# A nanobody against an ArnR1-like winged helix-turn-helix domain

The nanobody covers a mostly helical surface, with arginines at one end and exposed aromatic and polar side chains beyond them. That surface belongs to an ArnR1-like winged helix-turn-helix domain-containing protein from a Nitrososphaerota archaeon. Every structure and binding outcome here is computed; nothing has been measured.

Target sequence: MIRRSKLEVFMDIMKVVAEEREMRRTRIMYKANLAWKVLNEALDSMEKRGMLQSEETPSGVFVKLTPTGKEILDRFCEVESVFVERTDAAIQLMYPTTKMNALR

Starting nanobody: QVQLQESGGGLVQAGGSLRLSCAASGNISSIVLMGWYRQAPGKEREFVAGIDDAGPMYADSVKGRFTISRDNAKNTVYLQMNSLKPEDTAVYYCAAHIARGYSDYWGQGTQVTVSS

Predicted starting complex, target first:
Amino acid sequence: MIRRSKLEVFMDIMKVVAEEREMRRTRIMYKANLAWKVLNEALDSMEKRGMLQSEETPSGVFVKLTPTGKEILDRFCEVESVFVERTDAAIQLMYPTTKMNALR
Amino acid sequence: QVQLQESGGGLVQAGGSLRLSCAASGNISSIVLMGWYRQAPGKEREFVAGIDDAGPMYADSVKGRFTISRDNAKNTVYLQMNSLKPEDTAVYYCAAHIARGYSDYWGQGTQVTVSS
Repeated sequence: MIRRSKLEVFMDIMKVVAEEREMRRTRIMYKANLAWKVLNEALDSMEKRGMLQSEETPSGVFVKLTPTGKEILDRFCEVESVFVERTDAAIQLMYPTTKMNALR
Repeated sequence: QVQLQESGGGLVQAGGSLRLSCAASGNISSIVLMGWYRQAPGKEREFVAGIDDAGPMYADSVKGRFTISRDNAKNTVYLQMNSLKPEDTAVYYCAAHIARGYSDYWGQGTQVTVSS
């Protein structure tokens, strides 16, 4: 396993949280594949930076992206797409194993 | 403090079943998630299944084969493991995740061995 950088962890968390309007920390842990302490320390750091916020409810603690967090995620995904080769059926059929695997 | 008592591991033939149990005692009101992790020789520990107030969660590798459940009266979680495969061989650890301080408590682990 290649250990994710702190930036990669933050982006993975934001991608996961963005899948729904709000998400429980326990669900984020599973979806981002993070240890409980690592996840919660990252979430606290991101909240301190204004990228997400936590809400306590009777049914649990939920996390959502702030407008700033969503903007950062959108910009990151835009930059990311420049460096990742497109994967569609035609390209994969022409270059089935070597080029596509190297980009992962 | 939270104490976790595991049981139910052992040796089983491929295609067989085992049920793991984990009883929690101590300051259990602070637990937000209980579940199971496993560690195979030479591999990192990985999440298997967990249960919180919204229900169960499963790693993709065990979905459809494993079922986690909770008996709130006994503060015990169970992992029913069906259709076991040799790759399920590992030490299985019960874990309790705490909101306060993001602390984790772990059982001692129970060996599950699946022979082909």

Numbering is sequential along each chain, not by an antibody scheme. At the start, CDR1 lies against target T26, M29 and W36, CDR2 against R24, T26, R27 and Y30, and CDR3 against W36, N40 and D44. Mutations are always in the nanobody, and each mutant is built from and compared with the reference, the best design so far.

## CDR3 and the neighbouring loops

The first mutant changes A to E at position 99, and predicted binding is about the same. The alanine has no steady partner, while the glutamate rests against target V61. Nanobody Y102 meanwhile stops packing against target D44. The mutation is not kept.

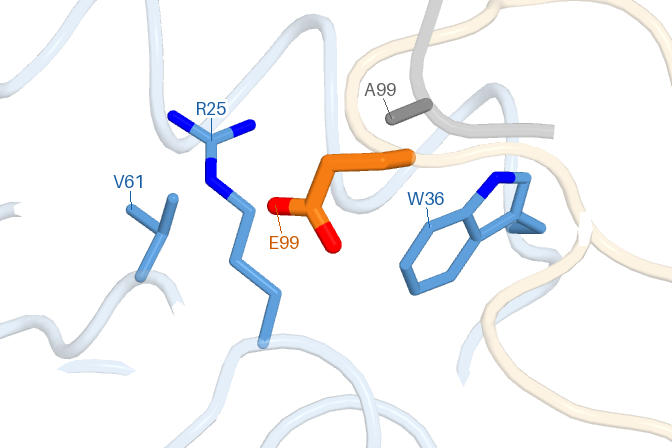
A to E at position 99 near target R25, W36 and V61, with the old side chain gray, the new one orange and target residues blue. These views use one predicted model apiece and draw its polar contacts as dashes; a bond that most other predictions lack is treated as absent in the text.

The next combines L to V at position 33, M to F at 57, A to E at 99 and G to D at 101. The modelled interaction gets stronger, and this becomes the reference. V33 keeps target T26 but gives up M29, F57 covers target T26, R27 and Y30 as methionine did, and position 101 still has no steady partner. Salt bridges appear from E99 to target R25 and from nanobody D52 to target R27. Charge pairing may explain the gain, but no single mutation can take the credit.

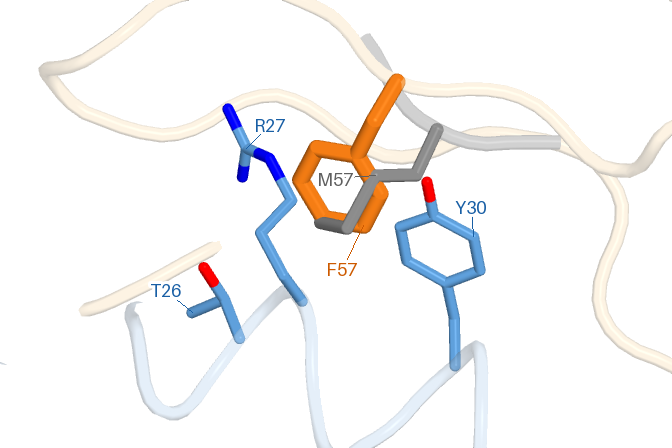
M to F at position 57, with target T26, R27 and Y30.

With Y to E at position 102, predicted binding is weaker. The tyrosine lies against target K37 and N40 and hydrogen-bonds to D44, whereas the mutant cannot be placed with confidence. Glutamate probably suffers both from losing the ring and from bringing negative charge toward target E41 and D44.

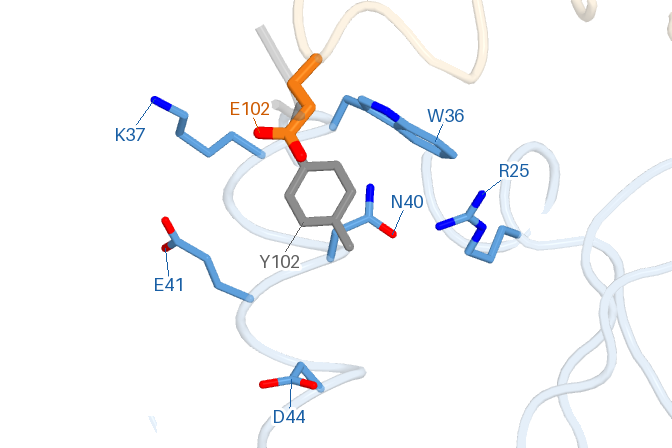
Y to E at position 102, with target K37, N40, E41 and D44.

## CDR2 at the arginines, and its neighbours

Changing D to I at position 52 makes the modelled interaction much weaker. The aspartate forms salt bridges with target R24 and R27 and a hydrogen bond with T26. An isoleucine side chain can do none of this, which likely explains why no reliable pose emerges.

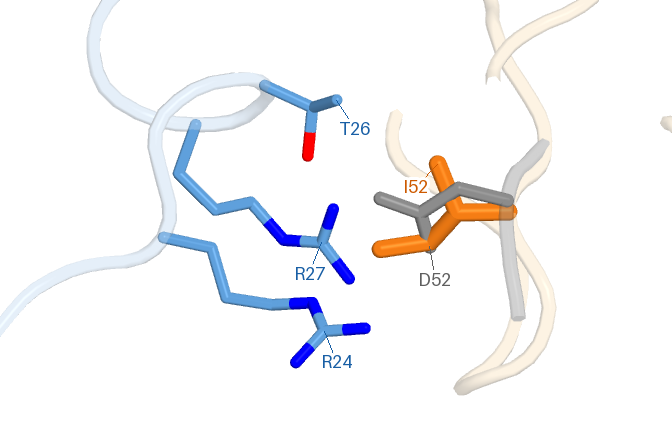
D to I at position 52, laid onto the reference pose, with target R24, T26 and R27.

A mutant with V to M at position 33, D to K at 52, A to E at 54 and Y to V at 58 underperforms badly in silico. In the reference, V33 meets target T26, A54 meets R24 and Y58 only grazes Y30; the mutant's placement is uncertain. Lysine facing the target's arginines is the obvious suspect, though the other mutations may contribute.

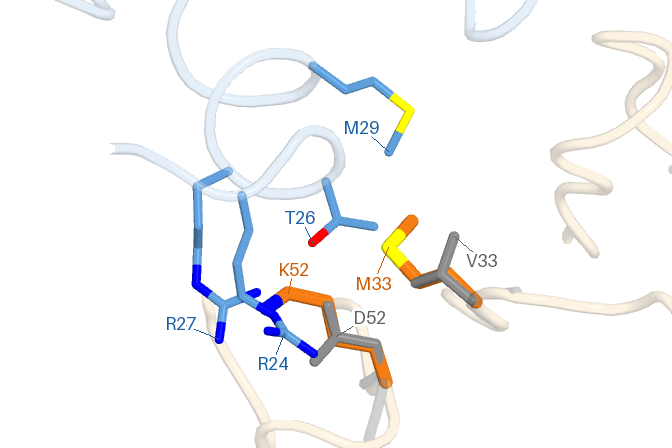
D to K at position 52 and V to M at 33, laid onto the reference pose, with target R24, T26, R27 and M29.

## CDR3 along the W36 helix

Predicted binding is weaker with V to H at position 33, I to V at 98, E to R at 99 and Y to H at 102. All these positions touch the target in the reference, and the mutant has no dependable pose. Arginine could turn the attraction to target R25 into repulsion, but its effect is not isolated.

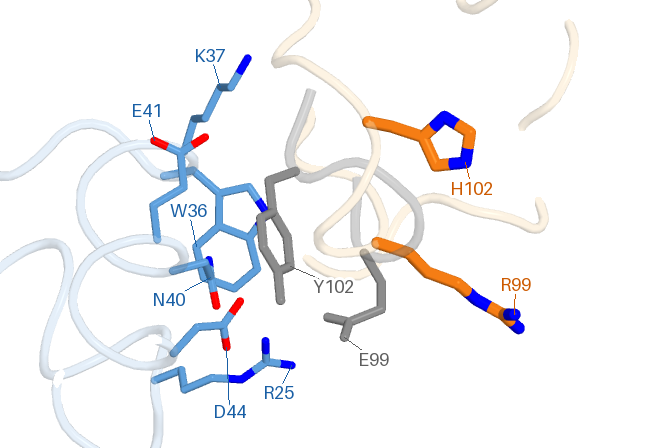
Y to H at position 102 and E to R at 99, laid onto the reference pose, with target R25, N40 and D44.

I to T at position 98 leaves the modelled interaction essentially unchanged. Both residues hydrogen-bond to target W36 through the backbone, so swapping one beta-branched side chain for another plausibly matters little. The reference keeps isoleucine.

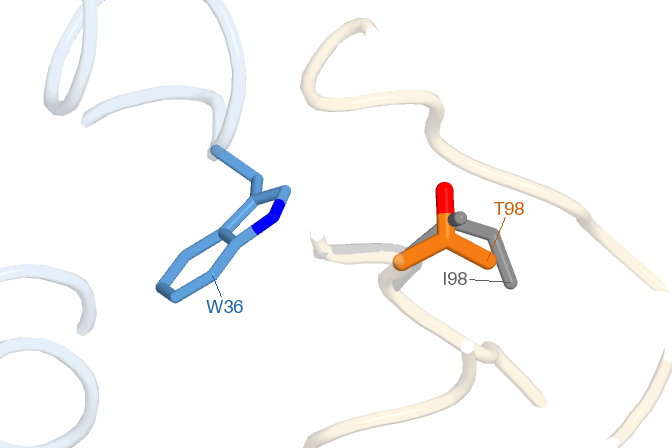
I to T at position 98, with target W36.

After Y to W at position 102, predicted binding is again about level. Tryptophan keeps the contacts with target K37 and N40 and reaches E41, but loses the hydrogen bond to D44. Broader packing may offset the missing bond; tyrosine stays.

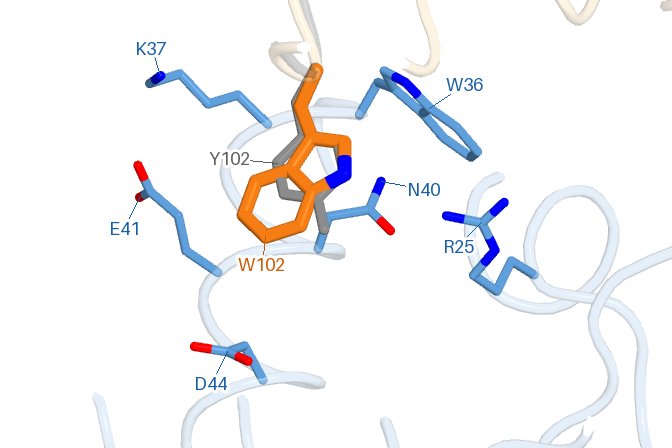
Y to W at position 102, with target K37, N40, E41 and D44.

E to P at position 99 makes predicted binding much weaker. The salt bridge to target R25 is no longer possible, and the pose becomes uncertain. Since the starting design docks with alanine here, lost charge is probably only part of the cause. Proline may also distort the backbone beside position 98.

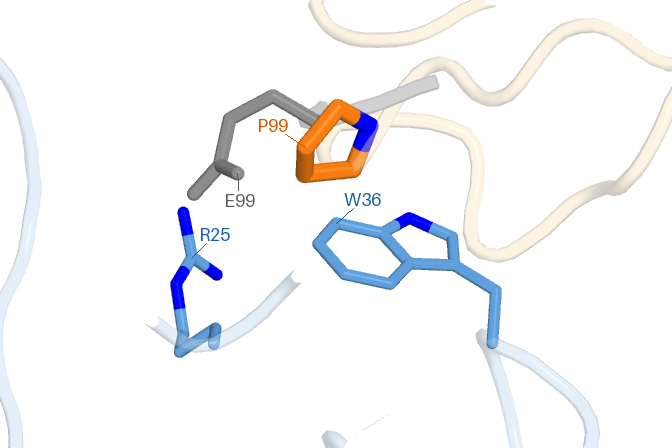
E to P at position 99, laid onto the reference pose, with target R25 and W36.

## CDR2 and CDR3 across the helical face

With Y to M at position 58, the mutant performs about as well in silico as the reference, and is not kept. Either side chain only brushes target Y30, so there seems to be little at stake.

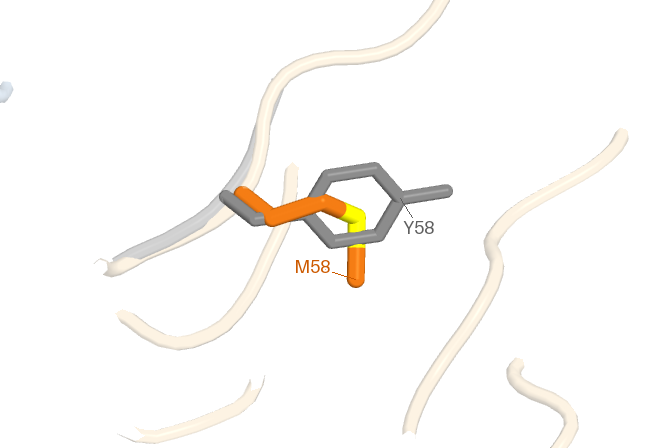
Y to M at position 58, with no target residue close enough to be drawn.

Combining P to R at position 56, F to L at 57, H to F at 97 and Y to K at 102 also leaves predicted binding about the same, and the reference stands. The pose shifts, however. R56, like the proline, only skims target R27. L57 loses target T26, while F97 adds it to the histidine's partners, M29 and W36. K102 forms a salt bridge with target D44 and a backbone hydrogen bond to W36, but sits near the like charge of R25.

Elsewhere, nanobody D53 and E99 pair with target R24, while the hydrogen bonds from D52 to target T26 and from I98 to target W36 disappear. Gains and losses appear to cancel.

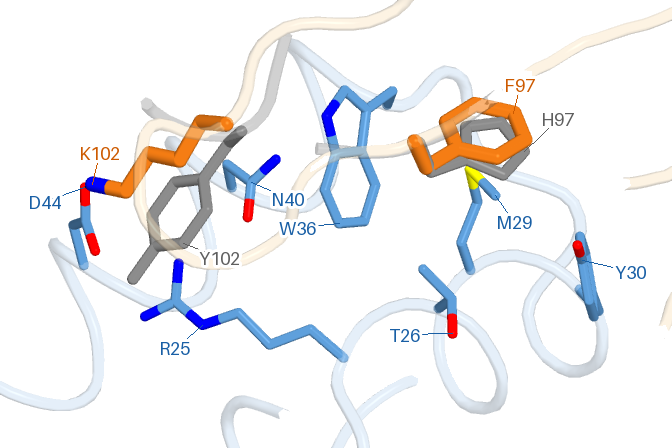
Y to K at position 102 and H to F at 97, with the old binder laid onto the new pose, near target R25, T26, M29, W36 and D44.

The modelled interaction gets much weaker with F to M at position 57, I to T at 98, D to G at 101 and Y to D at 102. No trustworthy pose remains to compare. T98 is tolerated alone and position 101 has no steady contact, so suspicion falls on another acid near target D44, without proof.

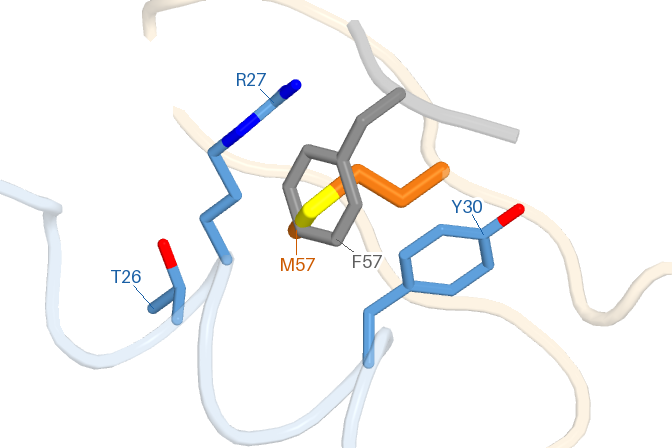
F to M at position 57, with target T26, R27 and Y30.

Y to D at position 102 on its own underperforms in silico, though less severely. The aspartate abandons target K37, N40 and D44 and only just reaches W36. The nanobody shifts, gaining contacts with target Y30 and N33 but losing A54's contact with target R24 and I98's bond to target W36. As with glutamate, the acidic stretch of the helix seems to repel it.

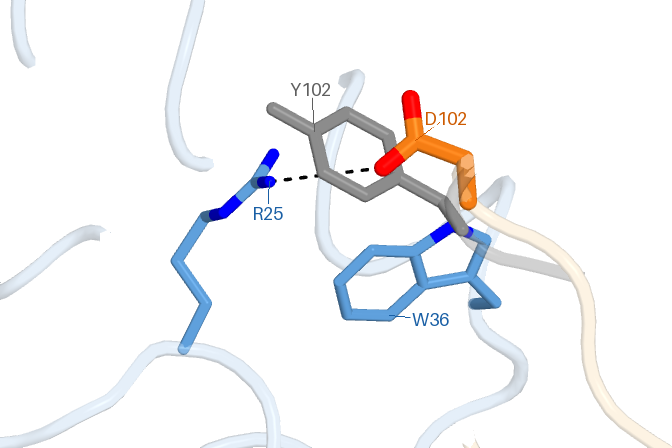
Y to D at position 102, with the old binder laid onto the new pose, near target R25 and W36.

## Around T26, R24 and W36

V to I at position 32 makes no clear difference to predicted binding. Both side chains rest on target W36, and the extra carbon finds no new partner. Valine stays.

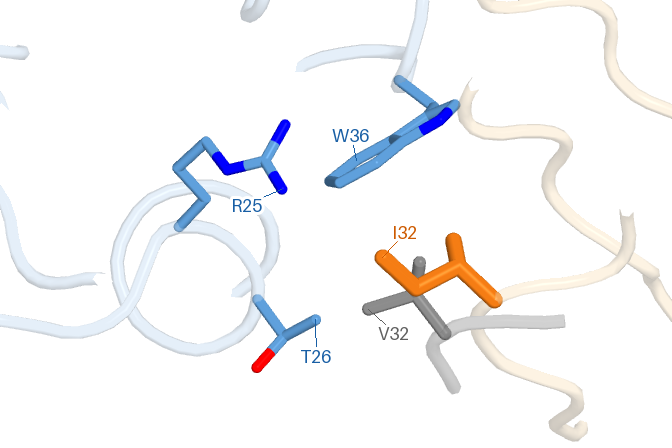
V to I at position 32, with target R25, T26 and W36.

Pairing D to L at position 52 with D to M at 104 makes predicted binding much weaker, and the complex cannot be modelled confidently. D104 is only on the fringe of target W36 and K37. Losing D52's polar bonds to target R24, T26 and R27 is the likelier cause, as with isoleucine.

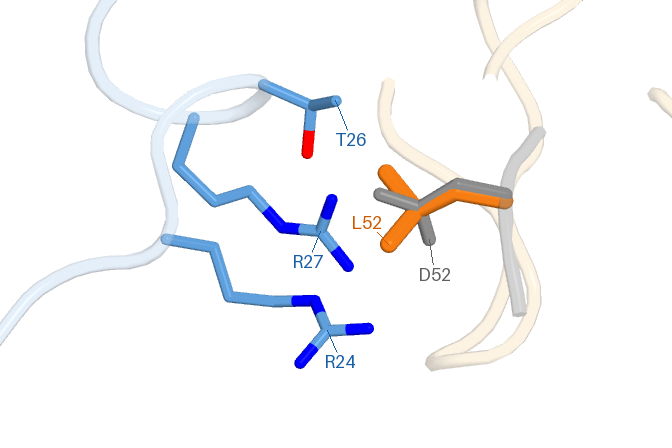
D to L at position 52, laid onto the reference pose, with target R24, T26 and R27.

F to M at position 57, now alone, outperforms the reference in silico and replaces it. Methionine keeps target T26, R27 and Y30 and also reaches R24, although nanobody D52 loses its salt bridge to R27. A flexible chain may fit among these residues better than a rigid ring. This restores the starting residue, suggesting that the earlier combined gain came from the mutations accompanying phenylalanine.

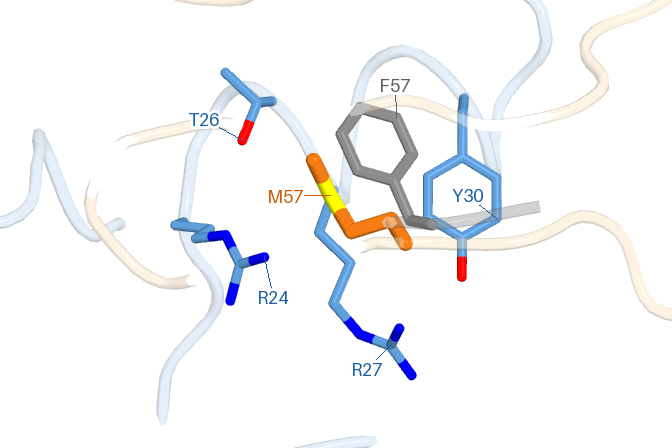
F to M at position 57, with target R24, T26, R27 and Y30.

With D to I at position 52 and G to D at 55, the modelled interaction gets much weaker. In the reference, D52 holds target R24 and T26, and the G55 backbone also bonds to R24. The mutant finds no convincing pose, so a nearby acid does not rescue the loss of D52.

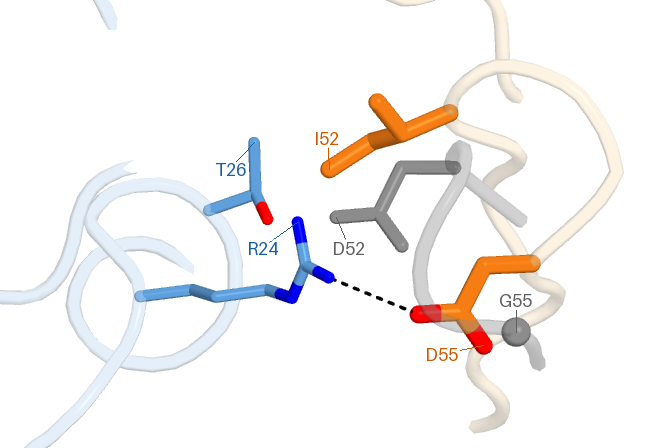
D to I at position 52 and G to D at 55, with target R24 and T26.

V to L at position 32 together with E to D at 99 underperforms by a wide margin in silico. Yet L32 keeps target W36 and adds T26, and D99 retains the salt bridge to target R25. The contacts do not explain this result, and neither mutation is tested alone.

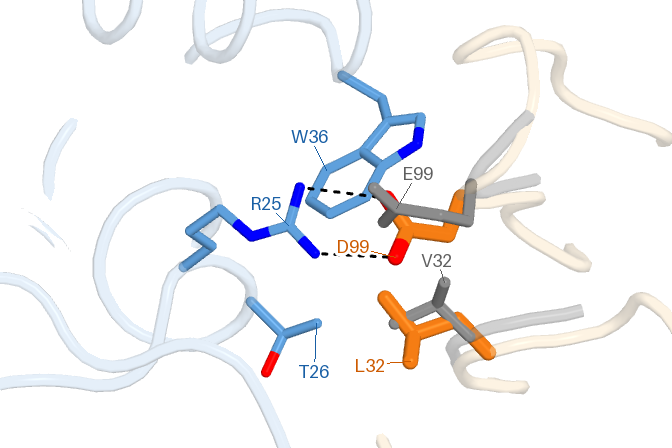
V to L at position 32 and E to D at 99, with target R25, T26 and W36.

For A to G at position 54 with I to V at 98, predicted binding is stronger, and both are carried forward. The alanine simply rests against target R24, whereas the glycine backbone hydrogen-bonds to R24 and to the backbone of target S59. V98 keeps the backbone bond to target W36, and nanobody M57 lets go of R24. Glycine may let CDR2 settle closer, though its contribution cannot be separated from valine's.

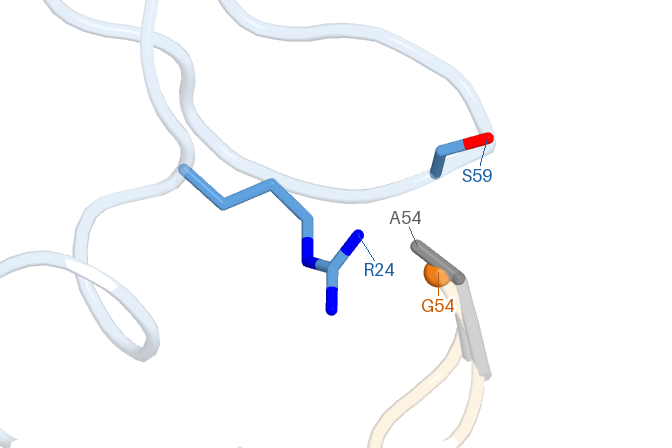
A to G at position 54, with target R24 and S59.

## The resulting interface

That last mutant is the best overall, with much stronger predicted binding than the start and a moderately confident modelled interface. It differs from the start by V33, G54, V98, E99 and D101.

Final nanobody: QVQLQESGGGLVQAGGSLRLSCAASGNISSIVVMGWYRQAPGKEREFVAGIDDGGPMYADSVKGRFTISRDNAKNTVYLQMNSLKPEDTAVYYCAAHVERDYSDYWGQGTQVTVSS

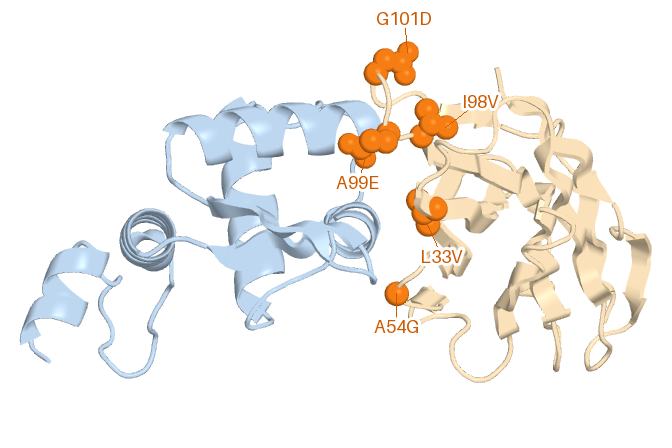
The whole final complex, with the target pale blue, the nanobody pale orange and side chains that differ from the start as orange spheres.

At the target's basic patch, the predictions favor aspartate at nanobody position 52, bonded to target R24 and T26. Glutamate at 99 pairs with target R25, though it brings no gain when introduced alone. Methionine is preferred to phenylalanine at 57, over target T26, R27 and Y30. Glycine at 54, introduced alongside V98, offers its backbone to target R24 and S59.

Target Y30 is covered by nanobody V33, Y37 and F47. Target W36 takes valine or isoleucine at 32, the ring of H97 and a backbone hydrogen bond from 98, where several beta-branched residues serve. Along target K37 and N40, the predictions favor a large aromatic at 102, either tyrosine or tryptophan.

They disfavor replacing D52 with a hydrophobic or basic residue, proline at 99, acids at 102, and L32 combined with D99.